# Nanobody mutations against a GNAT family N-acetyltransferase

The target is a GNAT family N-acetyltransferase from a Bacteroidales bacterium.

Target: MEKRILTRDTDYEVINIIYRILRKSSGEMMKKGLFCWMLPYSKRAIRKDCKDKVVVLVWDVDLDDFSSTFQMFAKNGVVYVRKMTTLPEYEGLGVASRNMAYVEAYAQKMDCPSLHVEMFARNKAAVAFYEHLGFKTIATKQLWIFKTLVMEKAVVMEECRVQQP

Starting nanobody, numbered sequentially: QVQLQESGGGLVQAGGSLRLSCAVSGSVYRINFTGWYRQAPGKQREFVASINRVGGTIYRDSVKGRFTISRDNAKNTVYLQMNSLKPEDTAVYYCNAVDFDEDNEFEATQYWGQGTQVTVSS

Predicted starting complex, target first:
Amino acid sequence: MEKRILTRDTDYEVINIIYRILRKSSGEMMKKGLFCWMLPYSKRAIRKDCKDKVVVLVWDVDLDDFSSTFQMFAKNGVVYVRKMTTLPEYEGLGVASRNMAYVEAYAQKMDCPSLHVEMFARNKAAVAFYEHLGFKTIATKQLWIFKTLVMEKAVVMEECRVQQP
Amino acid sequence: QVQLQESGGGLVQAGGSLRLSCAVSGSVYRINFTGWYRQAPGKQREFVASINRVGGTIYRDSVKGRFTISRDNAKNTVYLQMNSLKPEDTAVYYCNAVDFDEDNEFEATQYWGQGTQVTVSS
């Protein structure tokens, strides 16, 4: 699976693709009454996120298409994952699971022993997905009329810490 | 800056109907949800219904099936059709708009109207 990491200098063509993925997924979530952060999230906002986050666009060779996008950043020993989004037509194909493997490898590289995700508690599919990957809820927050969950997974670090004589 | 102006309140007999309107103006492009809260004398303000930009709706359980929220995007106006009104629905109804911060950290800013009185007589 090929991955592209965006920077501030990334061509607007690439940003347009990410925008399309986010907009399509957000539209489906909003029809279901789930939180939608996409409206008014703009193409300019995507470029701004590249300043302090790793923004990833994923090409899937087996699908011959762009399948997904996600964002992550490291802070105080934690990698935070944001906007993990798979195109609706490619859901259920293991895309998000493979993306989370990339996130875990990034956390190992950044020497961060924890991953954090946050989602609305009513998004049962997302909760089940992260639970299947070994995430556990560590906090519940109130956001307006909704509850959100903060979920955490420990990163295996011992393979990266070889002591030399 | 977002401004909210309610209208359509009044006095109605139990079993009757009213339609509330909320005109939204100012920086409306950031608003994710627009809807209604209500507050009866001596009680806390409570959520009634809300609608997002693409028509997704949320209702308080006690009003489901009796109240319908809708929007006219061209007029930036949200409506609450209230049917089968009961004396328990008597309250000041406030328009509410919610702007979620989408950068990260799940933050929300709320805006409020001045309120419109709904009185349901038995």

All structures and mutation effects here came from computational prediction, and none was measured.

## The CDRs and nearby framework

The first mutant combined V54E in CDR2, where valine packed against the target's M30, with N96F in CDR3, where asparagine grazed the target's W144. Relative to the starting baseline, the pair lowered predicted affinity. No reliable pose emerged, though a charge beside methionine or extra bulk near tryptophan may have fitted poorly.

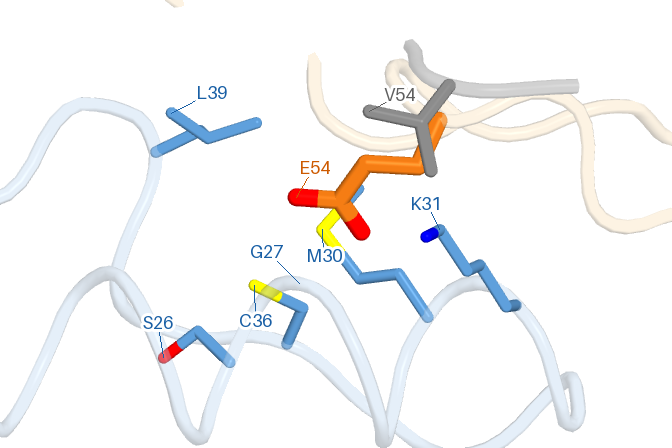
V54E on the baseline pose near target M30 and L39, with the old side chain gray, the new one orange and target residues blue. The close-ups each come from a single predicted structure, whose polar contacts are dashed; the text goes by what most predictions agree on, which may be fewer bonds.

F33K in CDR1 and S50Y in CDR2 replaced two residues resting on the target's W144. Once they were made, the modelled interaction was severely undermined, and the binder could not be placed with confidence. Lysine may have suited that aromatic surface badly, or tyrosine may have crowded it.

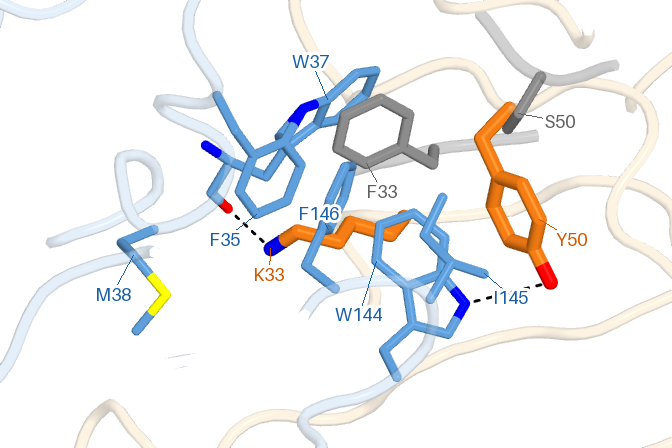
F33K and S50Y with target F35, W144 and F146.

Y29W in CDR1 and E107R in CDR3 changed residues that only brushed the target's P40 and L143, respectively. Together they favored predicted binding and became the baseline. The new side chains made the same faint contacts, which left the gain unexplained.

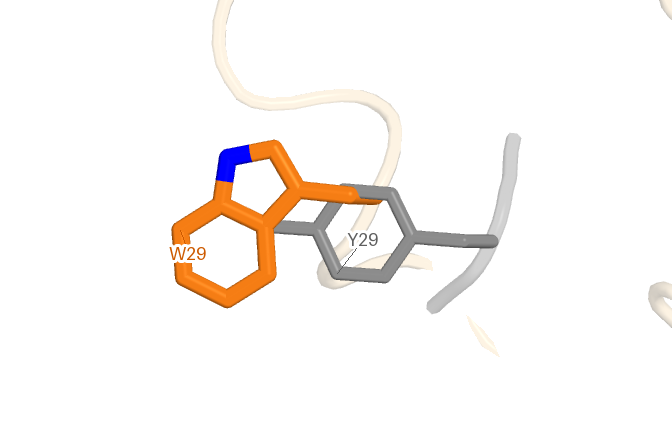
Y29W, with no target residue close enough to draw.

Next came N96R, F100Q, D103S and N104E, all in CDR3. F100 had packed against the target's L143 and W144, while the others lightly touched target residues: N96 at W144, D103 at D49, K53 and K83, and N104 at R82. With these installed, the nanobody was predicted to be a far inferior binder, without a dependable pose. Losing the F100 ring was one plausible cause.

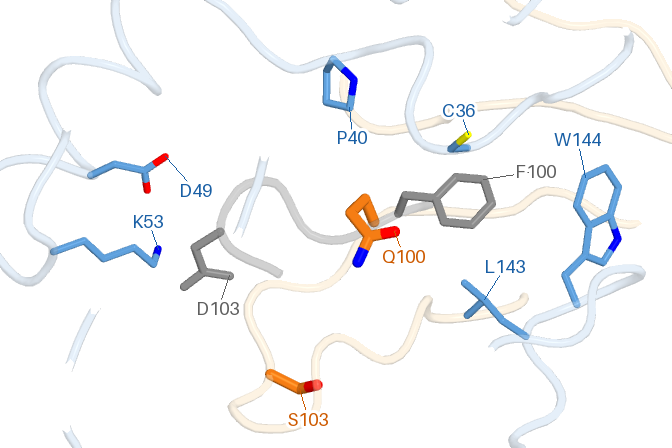
F100Q and D103S on the baseline pose near target D49, K53, L143 and W144.

Another mutant carried S50N, N52L, D103H and F106L. S50 had rested on the target's W144, and F106 on its E118, M119, F120 and T148; N52 grazed its M30, and D103 its D49, K53 and K83. The computed outcome was a steep decline in binding. No trustworthy pose resulted, but leucine may have covered less of the surface under F106.

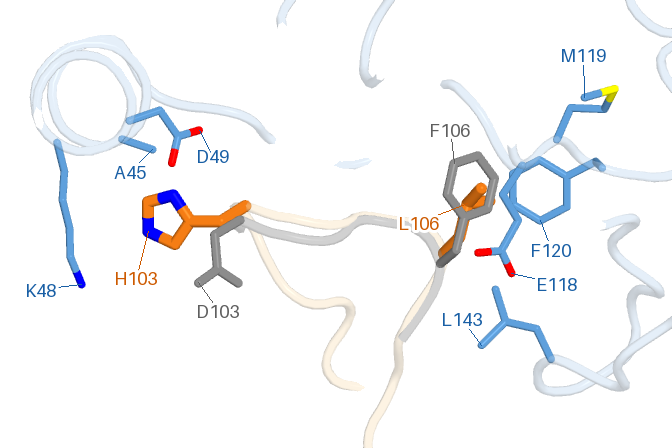
F106L and D103H with target D49, E118, F120 and L143.

I58Q altered a CDR2 residue lying against the target's I145, and E105P a CDR3 residue that packed on the target's W37 and formed a salt bridge with its K83. Swapped into the baseline, they greatly impaired predicted binding. Q58 merely skimmed the target's G33, R122 and I145, while P105 kept W37 but lost the bridge. Weaker hydrophobic packing or a proline-constrained loop could have been responsible.

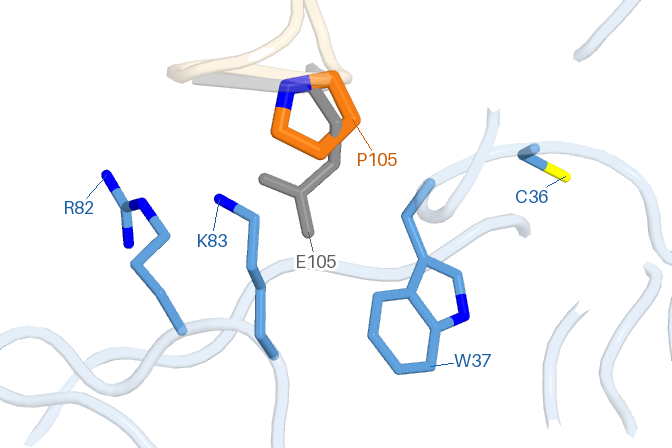
E105P with target W37 and K83.

F33I, F100Y, F106Y and Q110I were tried together. Among target residues, F33 had contacted F35 and W144, F100 had covered L143 and W144, F106 had met E118, M119, F120 and T148, and Q110 had grazed W144. Predicted affinity fell far below baseline, with no credible pose. The phenylalanine sites may have needed a close fit, sensitive to a lost ring or an added hydroxyl.

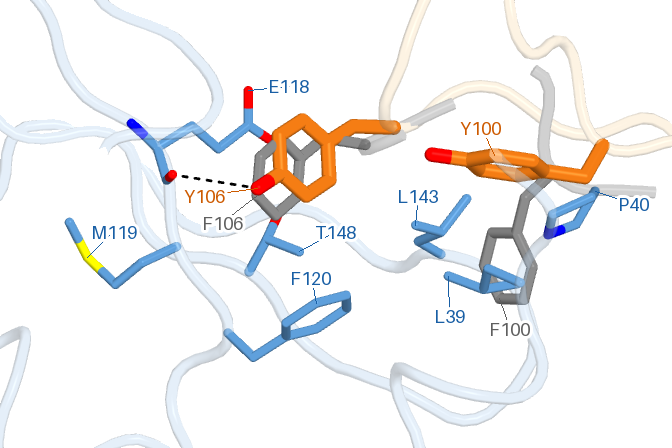
F106Y and F100Y with target L39, E118, F120 and L143.

## CDR3 and the contacts near target L39

The next mutant had N32Y, R53Q, E102M and E105K. N32 had hydrogen-bonded to the backbone of the target's L39, and R53 had packed on that residue. E102 lay against the target's A45, and E105 against its W37 and K83. Once these were made, the modelled interaction was weakened.

The pose shifted: Y32 packed on the target's P40, Q53 grazed it, M102 met the target's W37, and K105 brushed its K141. Binder F106 gained the target's R82 but left M119, F120 and T148. The lost hydrogen bond and packing probably outweighed the additions.

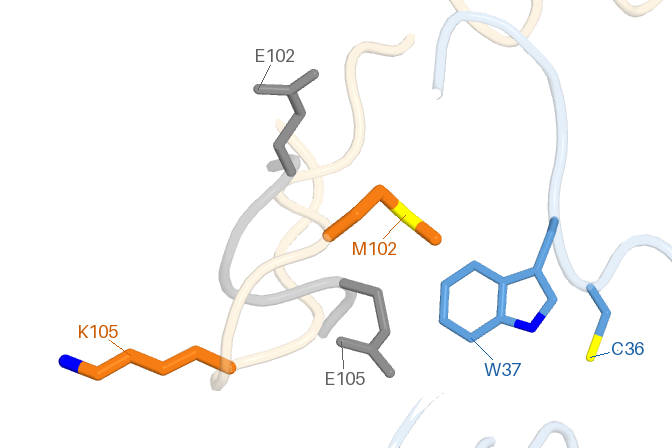
E102M and E105K near target C36 and W37, with the old binder laid onto the new pose.

N52L and E105Q replaced a glancing contact with the target's M30 and the glutamate engaging its W37 and K83. They had a roughly neutral influence on predicted binding, and the baseline stayed. L52 packed on the target's M38, Q105 only skimmed its L39, K83, F120 and L143, and binder R53 left L39. Either the salt bridge mattered little or the leucine compensated.

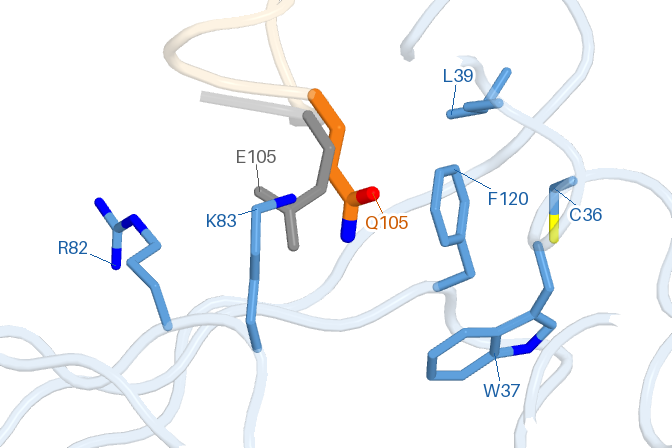
E105Q with target W37, L39, K83 and F120.

D99R changed a CDR3 residue without steady target contact, and E102F the glutamate beside the target's A45. With both installed, the nanobody was predicted to be a superior binder and became the baseline.

R99 still had no steady partner, but F102 packed on the target's F120. Binder F100 gained the target's F146, and the backbone at D103 and N104 hydrogen-bonded to its R82. E105 lost the target's W37 and K83, and F106 its M119. The loop seemed to have settled better, perhaps helped by shedding acidic side chains.

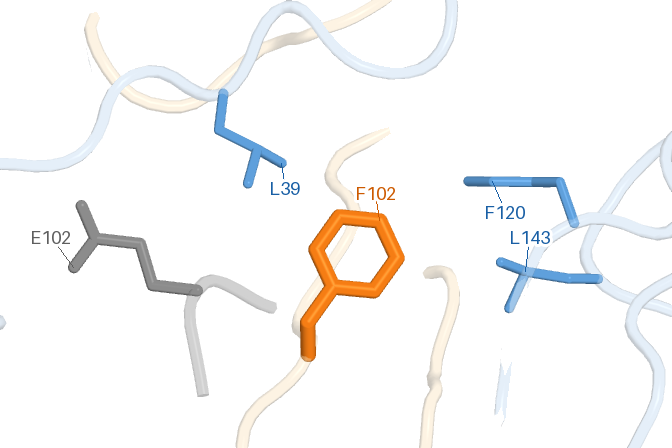
E102F near target L39, F120 and L143, with the old binder laid onto the new pose.

## The aromatic patch and its edges

F33V and F106Y came next. F33 had been packing against the target's F35, C36, W144 and F146, and F106 against its R82, E118 and L143. The predicted outcome was a large decline in binding.

V33 reached only the target's W37 and W144. Y106 packed on its E118, L143 and T148 and hydrogen-bonded to the E118 backbone. Binder N52 and F102 picked up the target's W37 and M38, respectively, while D103 lost its bond to R82. Valine was probably too small to replace the ring, though the tyrosine may also have contributed.

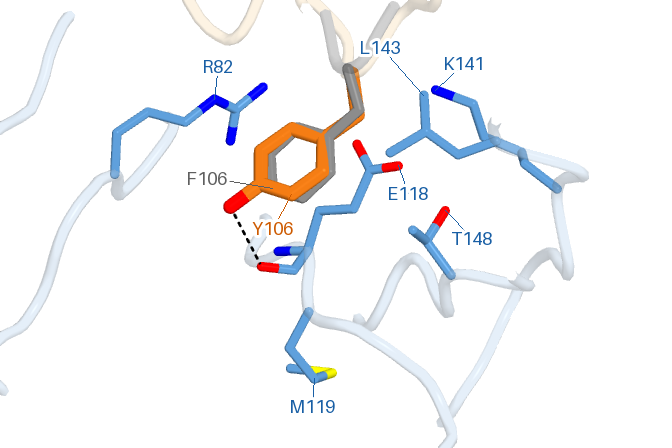
F106Y with target R82, E118, L143 and T148.

In CDR2, V54A shortened the side chain on the target's M30, and G56R replaced a glycine with no steady contact. Swapped into the baseline, they impaired modelled binding. A54 lost contact, R56 packed on the target's F35, and binder D103 traded its bond to the target's R82 for a salt bridge with K48. Alanine may have been too short, or glycine's flexibility may have mattered.

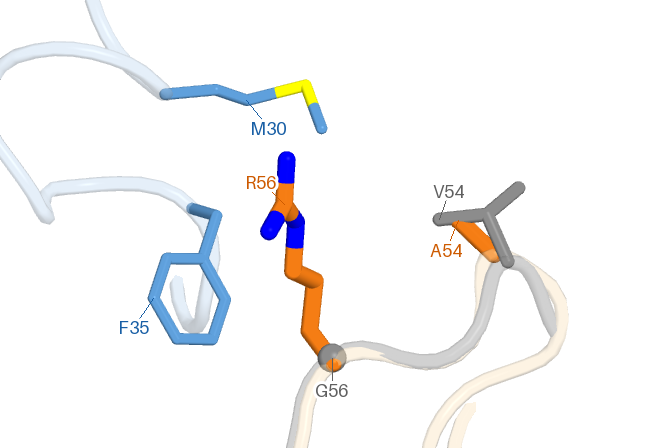
V54A and G56R near target M30 and F35, with the old binder laid onto the new pose.

I58Y and V98M enlarged residues that sat against the target's I145 and F146, and its W144, respectively. Predicted affinity dropped sharply from baseline, and no convincing pose remained. These sites may have had little spare room.

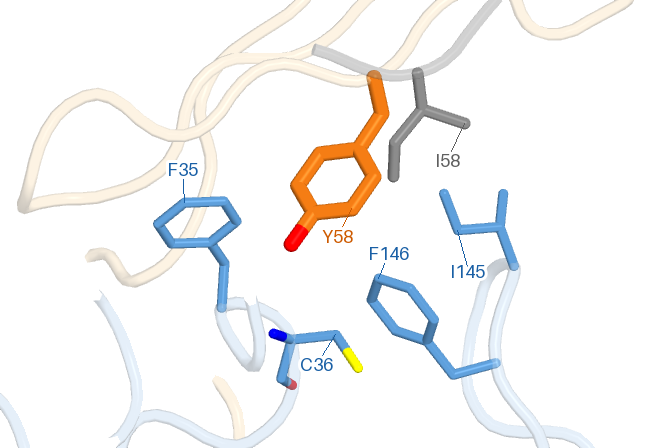
I58Y with target F35, I145 and F146.

A further mutant combined F33L, N52W, F100M and A108W. On the target, F33 had touched F35, C36, W144 and F146, and N52 had touched F35. F100 and A108 shared the target's L143 and W144, with F100 also reaching F146. Once these were made, the computed interaction was badly undermined, leaving the pose uncertain. Every replacement was hydrophobic, which suggested that shape mattered too.

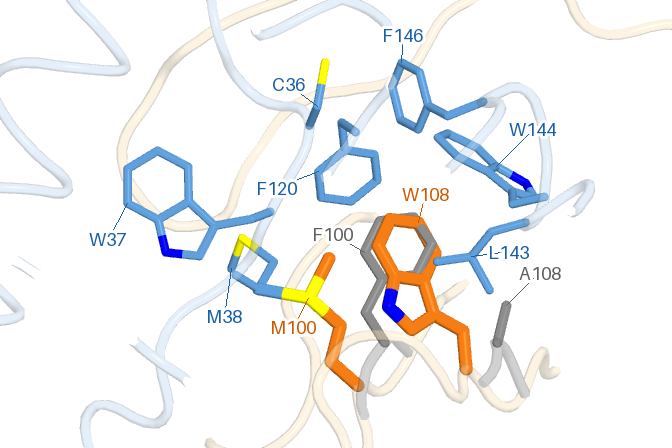
A108W and F100M with target L143, W144 and F146.

W29Y, V54Q, F102A and N104E were introduced together. W29 had grazed the target's P40, V54 had packed on its M30 and F102 on its F120, and N104 had met its F73 while bonding to R82 through the backbone. The combination favored predicted binding and became the baseline.

Y29 packed on the target's R44, Q54 hydrogen-bonded to its Y41, and A102 lay against its L39. E104 kept the R82 bond, packed on the target's K75 and Y80, and formed a salt bridge with K75. Binder I58 gained the target's F35 as N52 lost it, and F106 gained L39. Binder D103 left the target's like-charged D49, although R30 approached its K48. The new polar pairings plausibly helped, but N104E had also appeared in a much poorer mutant, so no single mutation could be credited.

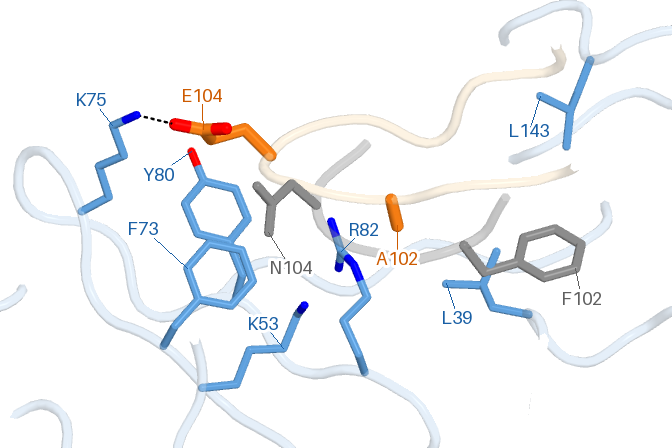
F102A and N104E with target L39, K75, Y80 and R82.

## What the target wants

The best design overall carried V54Q, D99R, E102A, N104E and E107R. It was predicted to bind far better than the start, with moderate confidence in the interface.

Final nanobody: QVQLQESGGGLVQAGGSLRLSCAVSGSVYRINFTGWYRQAPGKQREFVASINRQGGTIYRDSVKGRFTISRDNAKNTVYLQMNSLKPEDTAVYYCNAVRFDADEEFRATQYWGQGTQVTVSS

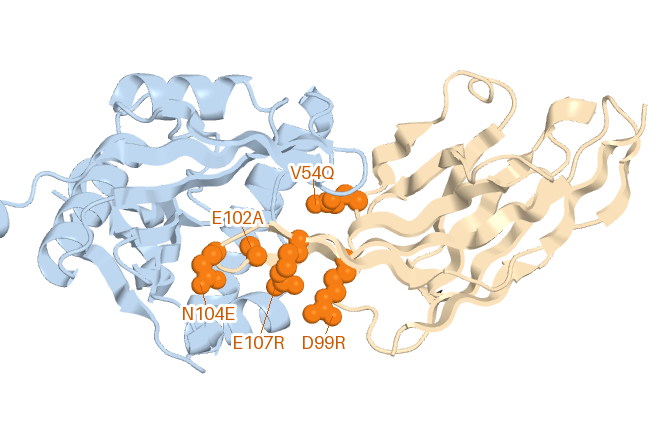
The final complex, with the target pale blue, the binder pale orange and side chains differing from the start as orange spheres.

The predictions favored a closely fitted hydrophobic surface around the target's L143, W144, I145 and F146. That meant binder phenylalanines at 33, 100 and 106, isoleucine at 58, and compact S50, V98 and A108. Framework F47 added packing, and Y37 hydrogen-bonded to the target's W144.

Around that core, the favored design paired binder Q54 with the target's Y41, E104 and E105 with its K75 and K141, and the CDR3 backbone with its R82. Binder positions 29 and 102 were more permissive, each accepting different side chains in improved mutants.

The predictions argued against replacing the core phenylalanines or I58, or enlarging positions 50, 98 and 108. Every mutant that did so fared far worse, although each carried several mutations, so the individual costs remained uncertain.